The chemical problem here is a helical surface with a mixed character. The target is a DUF4890 domain-containing protein from Chryseobacterium sp. CH21, and the patch in question sets small nonpolar side chains among many charged ones, acidic and basic. A binder has to cover the greasy parts closely without leaving charges mismatched or polar groups stranded. The binder is a nanobody, a single antibody domain that makes most of its contacts through three loops, CDR1 to CDR3. Everything reported below, structures and outcomes alike, is computed by a structure prediction model rather than measured, and real binding may differ.

Target sequence: MSCSGDKKKGIDYNKFKTEVKLTAEQEKSFNEITAKYQQLQEQNFQAAKAQGGNMDRVALGIKNEELRAQQSIEMATVLDAPQMEKFNKFIDEIPEKDRDMTMHC
Starting nanobody: QVQLVESGGGLVQAGGSLRLSCGASGTSLRNSVLGWYRQASGKQRELVASISSDGTTVYADSVKGRFTISRDNAKNTVYLQMNSLKPEDTAVYYCKAVDFDDYGSERYWGQGTQVTVSS

Predicted complex (target, then binder):
């Protein structure tokens, strides 16, 4: 069984970056922050999976929303106010499965 | 139908305190991530504090040590205790709830309450 496929895992920030022009410095920091929180979300997923039994997706969603709150605080130090408003809207409009970074195997 | 209603805003002198409340109807907040956001004139809406269902909190650096978020699931209410208020805290404060179920989440906002801190 293969877990590879054409679908992207987690949030595809390329759509955001196409619509919002970032400076080179902003893009570097943006990429670092988004990569950090994608990795932390993957850790939440692995921890939930390792607990055995059926995965509690409500608990996983809650933990990932905590990470989104922390990400919002960090991202606000990089983006200006209009960019940050668009970032928050972008996150809120992504389908839940993509926000939670679940692997489909 | 879910509604979030904030109360407790108003005018206060610098150094003073206010307690904001946000009551929910149409859903239980027990399995929700709750938060307070604020928006000053001409600025972005920013996270002030959030609290998860297990009580884990996150605070913006600008309010740490001065603001405390709490929840009372029996009253279906989230609170923000704001101490040592500064003029820079002047904003409209919004309550947010993120409800989770097996399909994902729903996001709800209150209408906002004005907090004005005068010198």
């Amino acid at each position: 069984m293969s877990c590879s496929g054409d679908k992207k895992k987690g949030i595809d920030y390329n759509k955001f970056k196409t619509e919002v022009k970032l400076t080179a410095e902003q893009e570097k920091s943006f990429n670092e922050i988004t990569a950090k929180y994608q990795q932390l979300q993957e850790q939440n997923f692995q921890a939930a999976k390792a607990q055995g039994g059926n995965m509690d997706r409500v608990a996983l969603g809650i933990k990932n929303e905590e990470l989104r709150a922390q990400q919002s605080i960090e991202m606000a130090t990089v983006l200006d106010a209009p960019q940050m408003e668009k970032f928050n809207k972008f996150i809120d409009e992504i389908p839940e499965k993509d926000r939670d970074m679940t692997m489909h195997c | 139908q879910v509604q979030l209603v904030e109360s407790g805003g108003g005018l206060v002198q610098a150094g003073g305190s206010l307690r904001l409340s946000c009551g929910a109807s149409g859903t239980s907040l027990r399995n929700s991530v709750l938060g307070w956001y604020r928006q000053a004139s001409g600025k972005q809406r920013e996270l002030v504090a959030s609290i998860s269902s297990d009580g884990t909190t996150v605070y913006a650096d600008s309010v740490k040590g001065r603001f405390t978020i709490s929840r009372d699931n029996a009253k279906n209410t989230v609170y923000l205790q704001m101490n040592s208020l500064k003029p820079e805290d002047t904003a409209v404060y919004y309550c947010k709830a993120v409800d989770f179920d097996d399909y994902g989440s729903e996001r709800y906002w209150g209408q906002g309450t004005q907090v004005t801190v005068s010198s």

Residues are numbered sequentially along each chain, not by an antibody scheme. In the starting model, the binder's Phe100 (CDR3) and Val33 (CDR1) pack on target Ile62 and Glu65. Ser52 (CDR2) hydrogen-bonds to target Glu66, Val58 (CDR2) lies against target Ala69 and Gln70, and Arg107 (CDR3) forms salt bridges with target Glu65 and Asp92. This is the first parent sequence.

The first variant carries Val33Tyr in CDR1. Compared with the parent sequence, the swap is predicted to produce looser binding. Val33 packs on target Ile62 and Glu65; the model finds no reliable placement for the tyrosine. A likely reason is size, since a compact nonpolar side chain is replaced by a much bulkier one bearing a hydroxyl. The parent sequence stays unchanged.

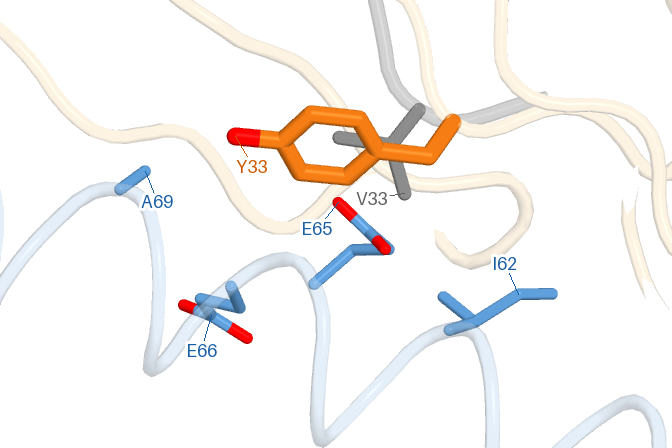
Close-up of Val33Tyr, with the old side chain in gray, the new one in orange and target residues Ile62, Glu65, Glu66 and Ala69 in blue. These views use one predicted model apiece and draw its polar contacts as dashes; a bond that most other predictions lack is treated as absent in the text.

Next comes Phe100Ala in CDR3. According to the structural model, this swap greatly decreases binding to the target. Phe100 packs on target Gly61, Ile62 and Glu65, and the alanine variant has no dependable modelled position there. Alanine keeps the nonpolar character but removes the whole ring, so the loss probably reflects missing contact surface. Phe100 is retained.

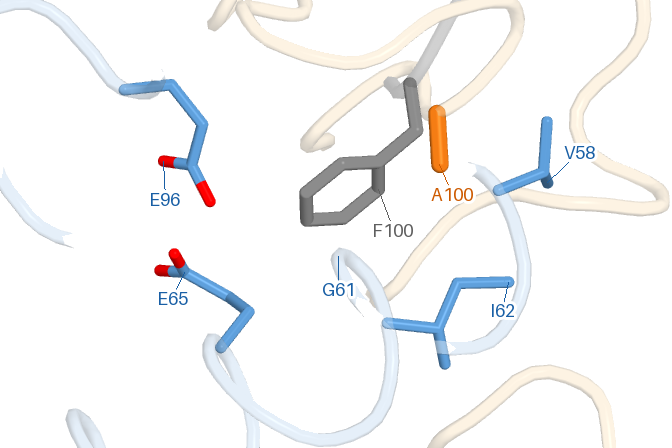
Close-up of Phe100Ala beside target residues Val58, Gly61, Ile62, Glu65 and Glu96.

The next variant is Val58Tyr, in CDR2. Its association with the target is predicted to be disfavored relative to the parent sequence. The binder's Val58 packs on target Ala69 and Gln70, whereas the tyrosine cannot be positioned with confidence. The larger aromatic side chain may simply be too big for the space valine fills. The parent sequence keeps its valine.

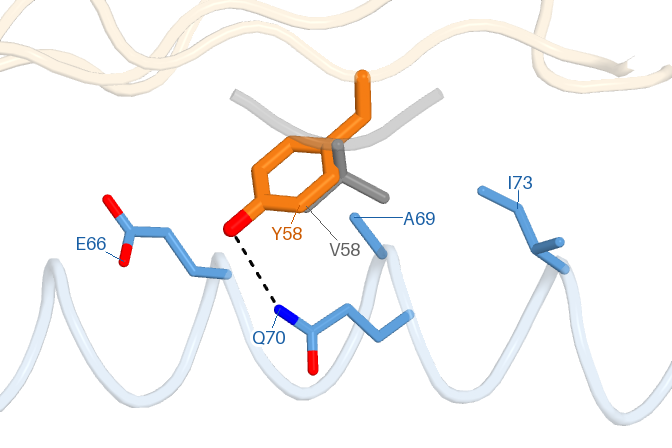
Close-up of Val58Tyr beside target residues Glu66, Ala69, Gln70 and Ile73.

Ser52His changes another CDR2 position. In complex with the target, this variant is modelled as strongly affinity-reducing. Ser52 both hydrogen-bonds to and packs on target Glu66, an arrangement that suits a small hydroxyl side chain facing an acid. Histidine can also hydrogen-bond, but it is larger, and the model does not settle on a pose for it. Bulk is the likelier problem. Ser52 stays.

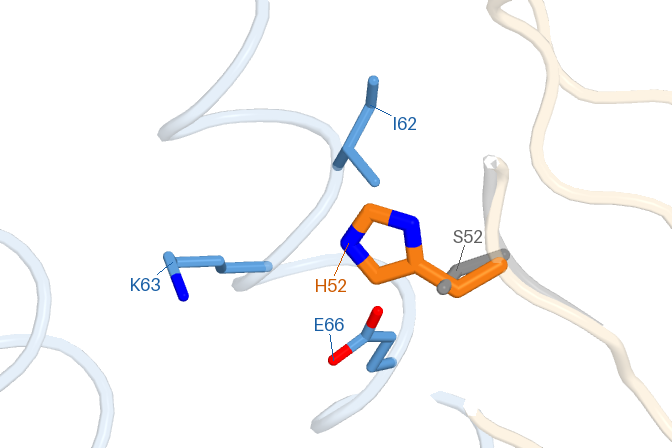
Close-up of Ser52His, laid onto the earlier design's pose, with target residues Ile62, Lys63 and Glu66.

Back in CDR3, Phe100Tyr keeps the aromatic ring and adds a hydroxyl. In this variant, the bond with the target is predicted to be weaker than in the parent sequence. The phenylalanine's packing on target Gly61, Ile62 and Glu65 gives way to an uncertain placement. Since the ring itself is preserved, the added polar group is the probable cost at this largely nonpolar contact. The drop is plain, though smaller than the one predicted for alanine. Phe100 remains.

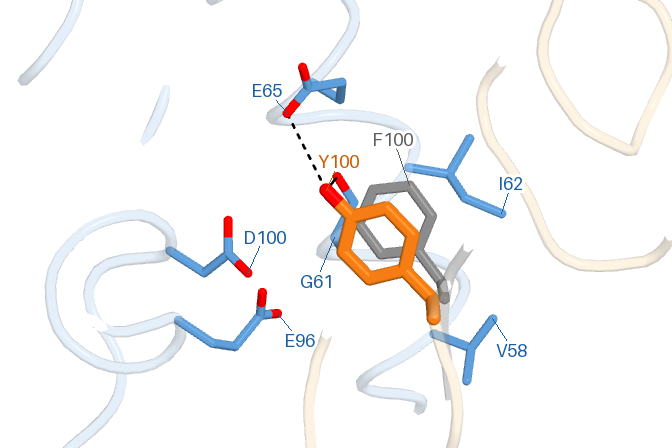
Close-up of Phe100Tyr beside target residues Val58, Gly61, Ile62, Glu65, Glu96 and Asp100.

Ser105Gly, also in CDR3, is predicted to give binding about equivalent to the parent sequence. Ser105 hydrogen-bonds to target Glu96 and Arg99; glycine, with no side chain to offer, only grazes the same two residues. The serine's hydrogen bonds therefore seem to contribute little to the predicted affinity. The variant is not carried forward.

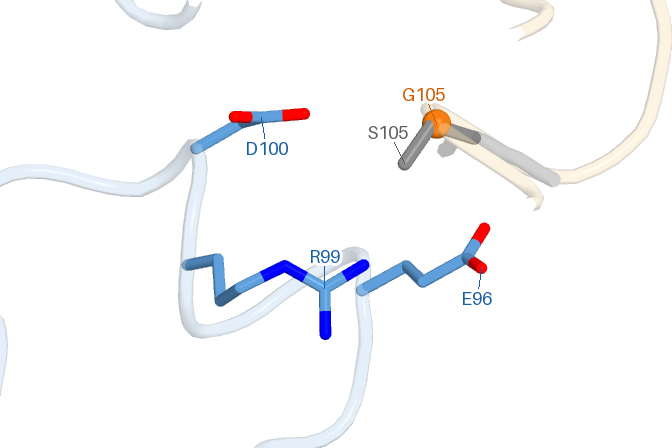
Close-up of Ser105Gly beside target residues Glu96, Arg99 and Asp100.

Val58Ala returns to the CDR2 position where tyrosine was tried. According to the structural model, the swap leaves binding to the target roughly unaffected. Valine's packing on target Ala69 and Gln70 thins to slight contact with Gln70 and Ile73. Set beside the tyrosine result, this suggests that the position tolerates a smaller nonpolar side chain better than a much larger one. The parent sequence still carries Val58.

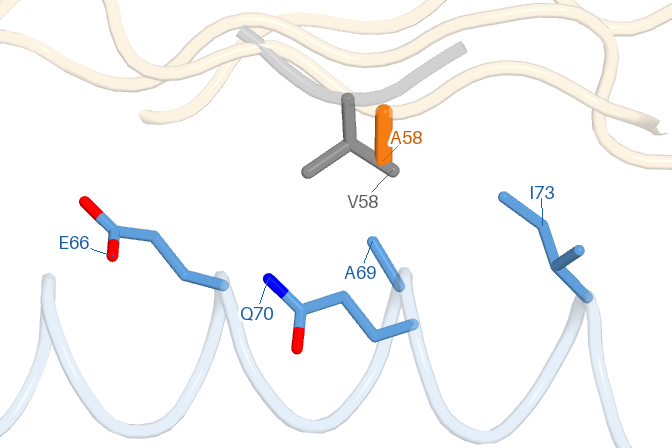
Close-up of Val58Ala beside target residues Glu66, Ala69, Gln70 and Ile73.

Ser52Gln is a second swap at the serine facing target Glu66. For this variant, association with the target is predicted to be heavily disfavored relative to the parent sequence. The original hydrogen bond and packing are replaced by a side chain the model cannot place confidently. Glutamine is polar and uncharged, as serine is, but considerably longer. With histidine also failing in the predictions, small size appears to matter here as well as polarity. Ser52 is kept.

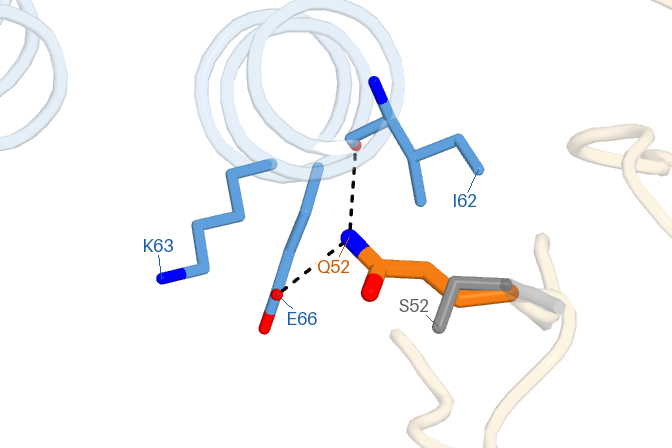
Close-up of Ser52Gln, with target residues Ile62, Lys63 and Glu66.

Thr56Val, in CDR2, trades a hydroxyl for a methyl at nearly constant size. In complex with the target, this variant is modelled as affinity-enhancing. Both side chains pack on target Glu66, so the direct contact hardly accounts for the gain. Elsewhere, the binder's Asp54 acquires a salt bridge with target Lys63, which may contribute. Thr56Val is carried forward, and the parent sequence now includes it.

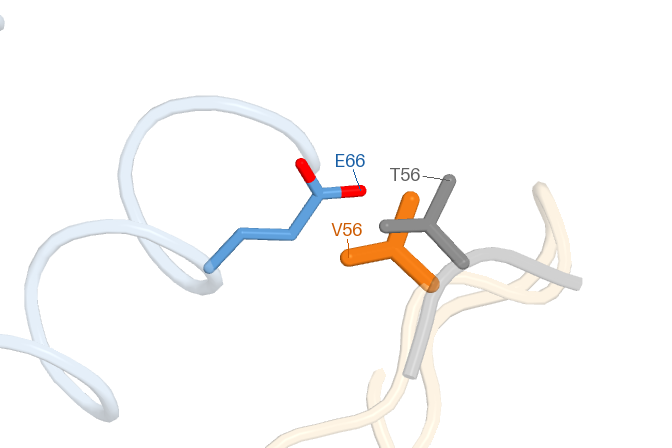
Close-up of Thr56Val beside target residue Glu66.

On that new parent, Asn31Glu alters CDR1. In this variant, the bond with the target is predicted to be weaker than in the parent sequence. Asn31 packs on target Val58, while the glutamate makes only faint contact with target Val58 and Ile62. A negative charge placed beside nonpolar side chains, without a basic partner in contact, is a plausible reason. Asn31 is retained.

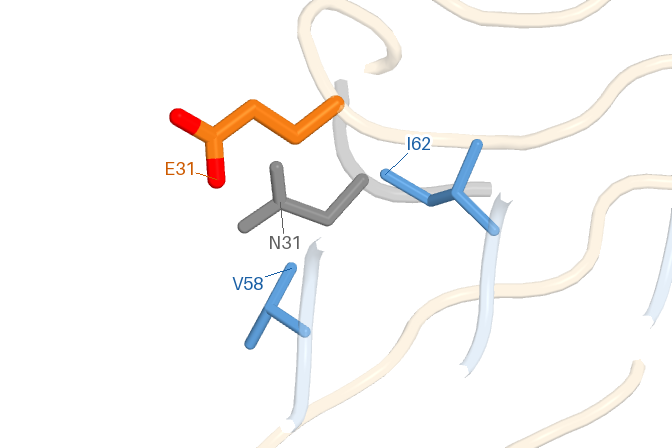
Close-up of Asn31Glu beside target residues Val58 and Ile62.

Glu106Gln removes a negative charge from CDR3. Compared with the parent sequence, it is predicted to produce about equivalent binding. Glu106 sits near target Glu96, an acid close to an acid, and the glutamine has no lasting contact with the target. Relieving that like-charge pairing might have been expected to help, but the model shows no clear benefit, so the repulsion is probably minor. The parent sequence keeps Glu106.

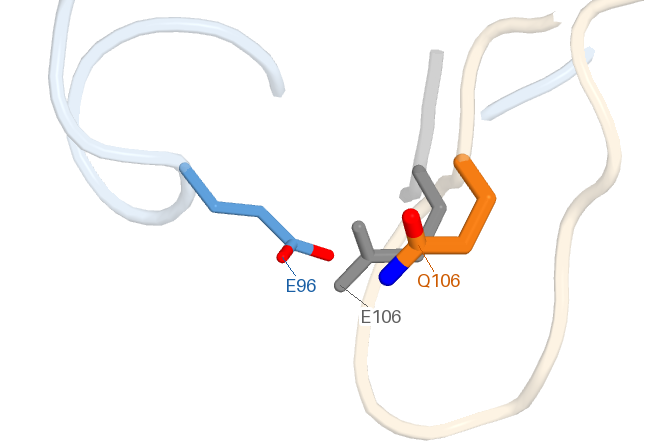
Close-up of Glu106Gln beside target residue Glu96.

Phe100Glu puts a charged side chain at the central CDR3 aromatic. According to the structural model, the swap greatly decreases binding to the target. In the current parent, Phe100 packs on target Val58, Gly61, Ile62 and Glu65; the glutamate has no trustworthy pose. It gives up the nonpolar ring and brings a negative charge towards target Glu65, both of which are likely to hurt. Phe100 stays.

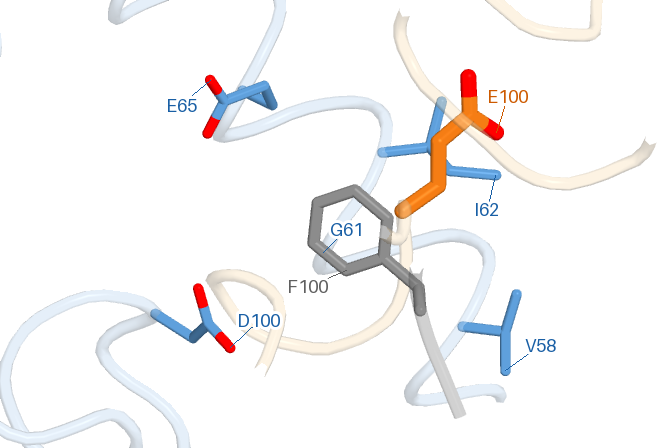
Close-up of Phe100Glu, laid onto the earlier design's pose, with target residues Val58, Gly61, Ile62, Glu65 and Asp100.

Ser53Lys lengthens a CDR2 side chain and makes it basic. For this variant, association with the target is predicted to be strongly disfavored relative to the parent sequence. Ser53 touches target Ile62 only lightly, and the lysine packs on it more fully. Meanwhile, neighboring Asp54 loses its salt bridge with target Lys63 and its proximity to target Glu66. That disturbance may matter, but the contacts alone do not explain so large a drop. Ser53 remains.

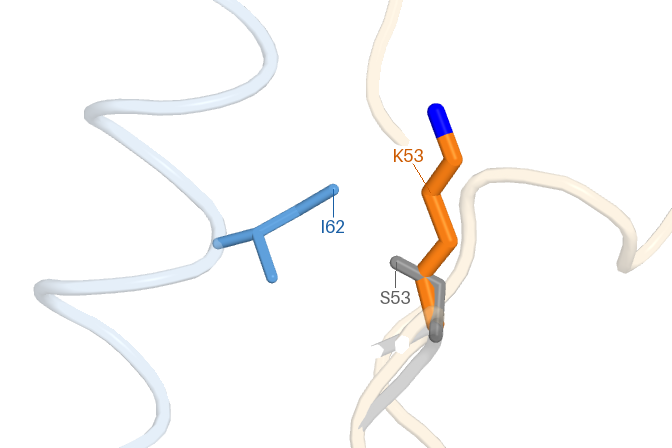
Close-up of Ser53Lys beside target residue Ile62.

Asp54Tyr replaces that neighboring CDR2 acid with a large aromatic residue. In complex with the target, this variant is modelled as strongly affinity-enhancing. Asp54 has a salt bridge with target Lys63 but also sits close to the like-charged target Glu66. Tyr54 gives up both and packs on target Ala59 and Ile62 instead. The added nonpolar contact, together with relief from the nearby acid, probably outweighs the lost salt bridge. The parent sequence now carries Thr56Val + Asp54Tyr.

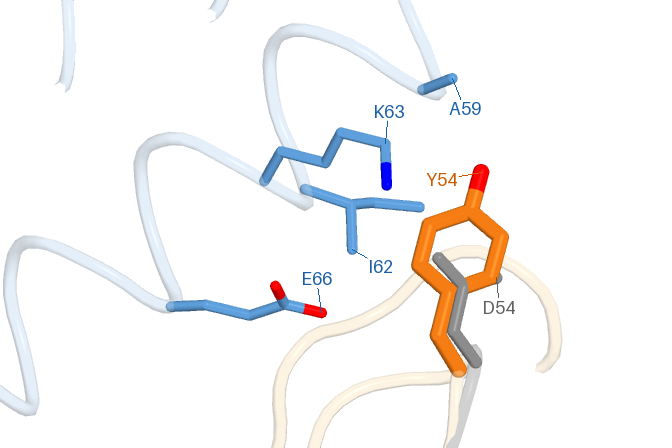
Close-up of Asp54Tyr beside target residues Ala59, Ile62, Lys63 and Glu66.

Asp101Asn neutralizes a CDR3 acid at almost unchanged size. In this variant, the bond with the target is predicted to be about as strong as in the parent sequence. Both the aspartate and the asparagine make only marginal contact with target Val58, so there is little interaction for the change in charge to affect. Asp101 is left in place.

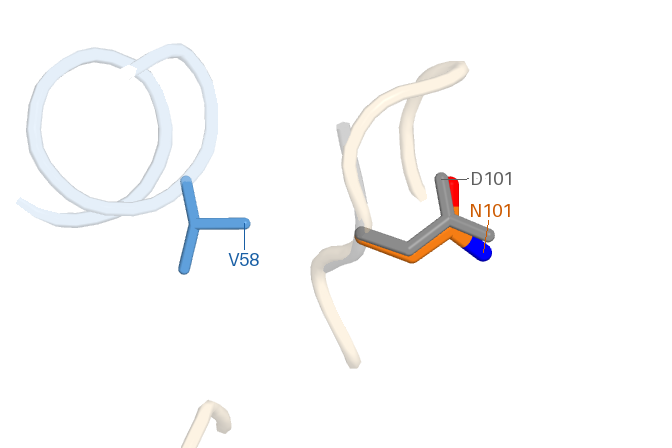
Close-up of Asp101Asn beside target residue Val58.

Asp102Glu keeps the charge and lengthens the side chain by one carbon. Compared with the parent sequence, this CDR3 swap is predicted to produce roughly equivalent binding. Before and after, the residue lies at the fringe of target Arg57 and Val58. The extra length brings no firmer contact, and in particular no salt bridge with the arginine. The parent sequence is unchanged.

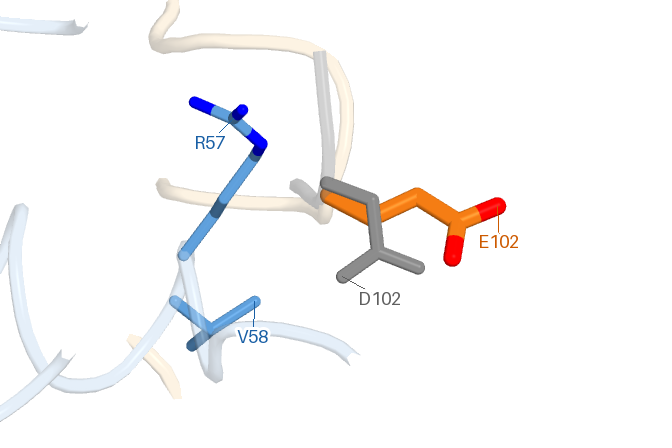
Close-up of Asp102Glu beside target residues Arg57 and Val58.

Gly104Pro introduces a rigid residue into CDR3. According to the structural model, it leaves binding to the target about the same. Gly104 has a slight contact with target Glu96, and the proline has none that persists. So weak a contact is probably little loss, and the loop seems to accept the stiffer residue. Gly104 is kept.

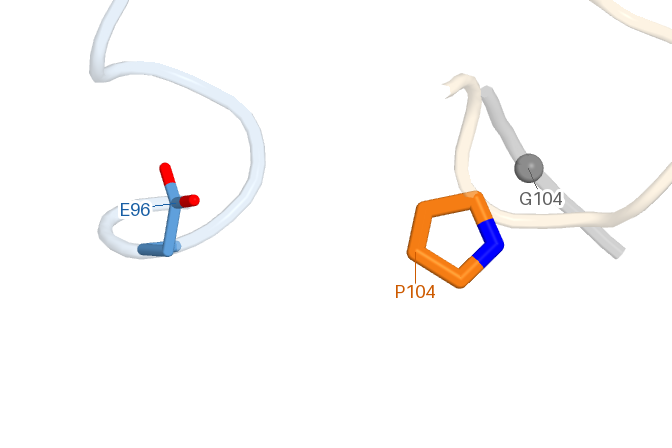
Close-up of Gly104Pro beside target residue Glu96.

The overall best design is therefore the starting nanobody with Thr56Val + Asp54Tyr, predicted to bind far better than the start, through an interface modelled with moderate confidence.

Final nanobody: QVQLVESGGGLVQAGGSLRLSCGASGTSLRNSVLGWYRQASGKQRELVASISSYGVTVYADSVKGRFTISRDNAKNTVYLQMNSLKPEDTAVYYCKAVDFDDYGSERYWGQGTQVTVSS

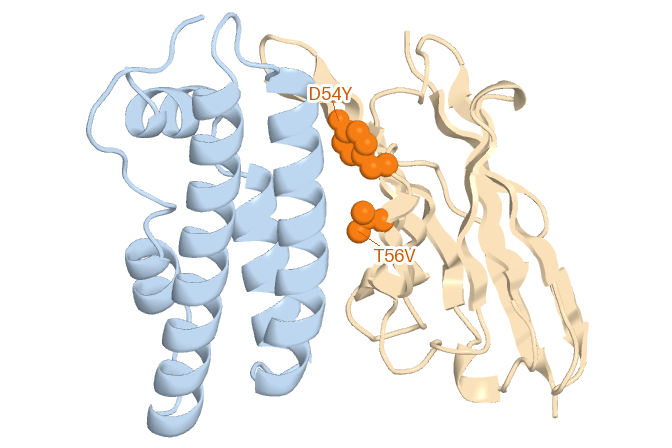
The whole final complex, with the target in pale blue, the binder in pale orange, and the side chains that differ from the start shown as orange spheres.

For this target, the predictions favor a nonpolar core flanked by matched polar contacts. Binder position 100 calls for phenylalanine, packed around target Gly61, Ile62 and Glu65: alanine, tyrosine and glutamate are all predicted to be worse, so both the ring and its nonpolar character seem to matter. Position 54 favors tyrosine over aspartate, reaching target Ala59 and Ile62, although this was tested only with Val56 already present. Position 56 prefers valine to threonine, for reasons the contacts leave partly open.

Position 52 wants a small hydroxyl side chain beside target Glu66; histidine and glutamine are both strongly disfavored. Positions 33 and 58 suit modest nonpolar residues. Tyrosine is predicted to hurt at each, while alanine is tolerated at 58. Asparagine is preferred to glutamate at position 31, and serine to lysine at 53.

Positions 101, 102, 104, 105 and 106 appear forgiving of the single swaps tried, and so offer little leverage. In the final model, the binder's Lys96 and Arg107 form salt bridges with target acids, Lys96 with Asp92 and Arg107 with Glu65 and Asp92. Neither was varied, so their importance is untested, though basic residues are a sensible match there. What the predictions advise against is bulk where the fit is close, and negative charge against the nonpolar patch around target Val58 and Ile62.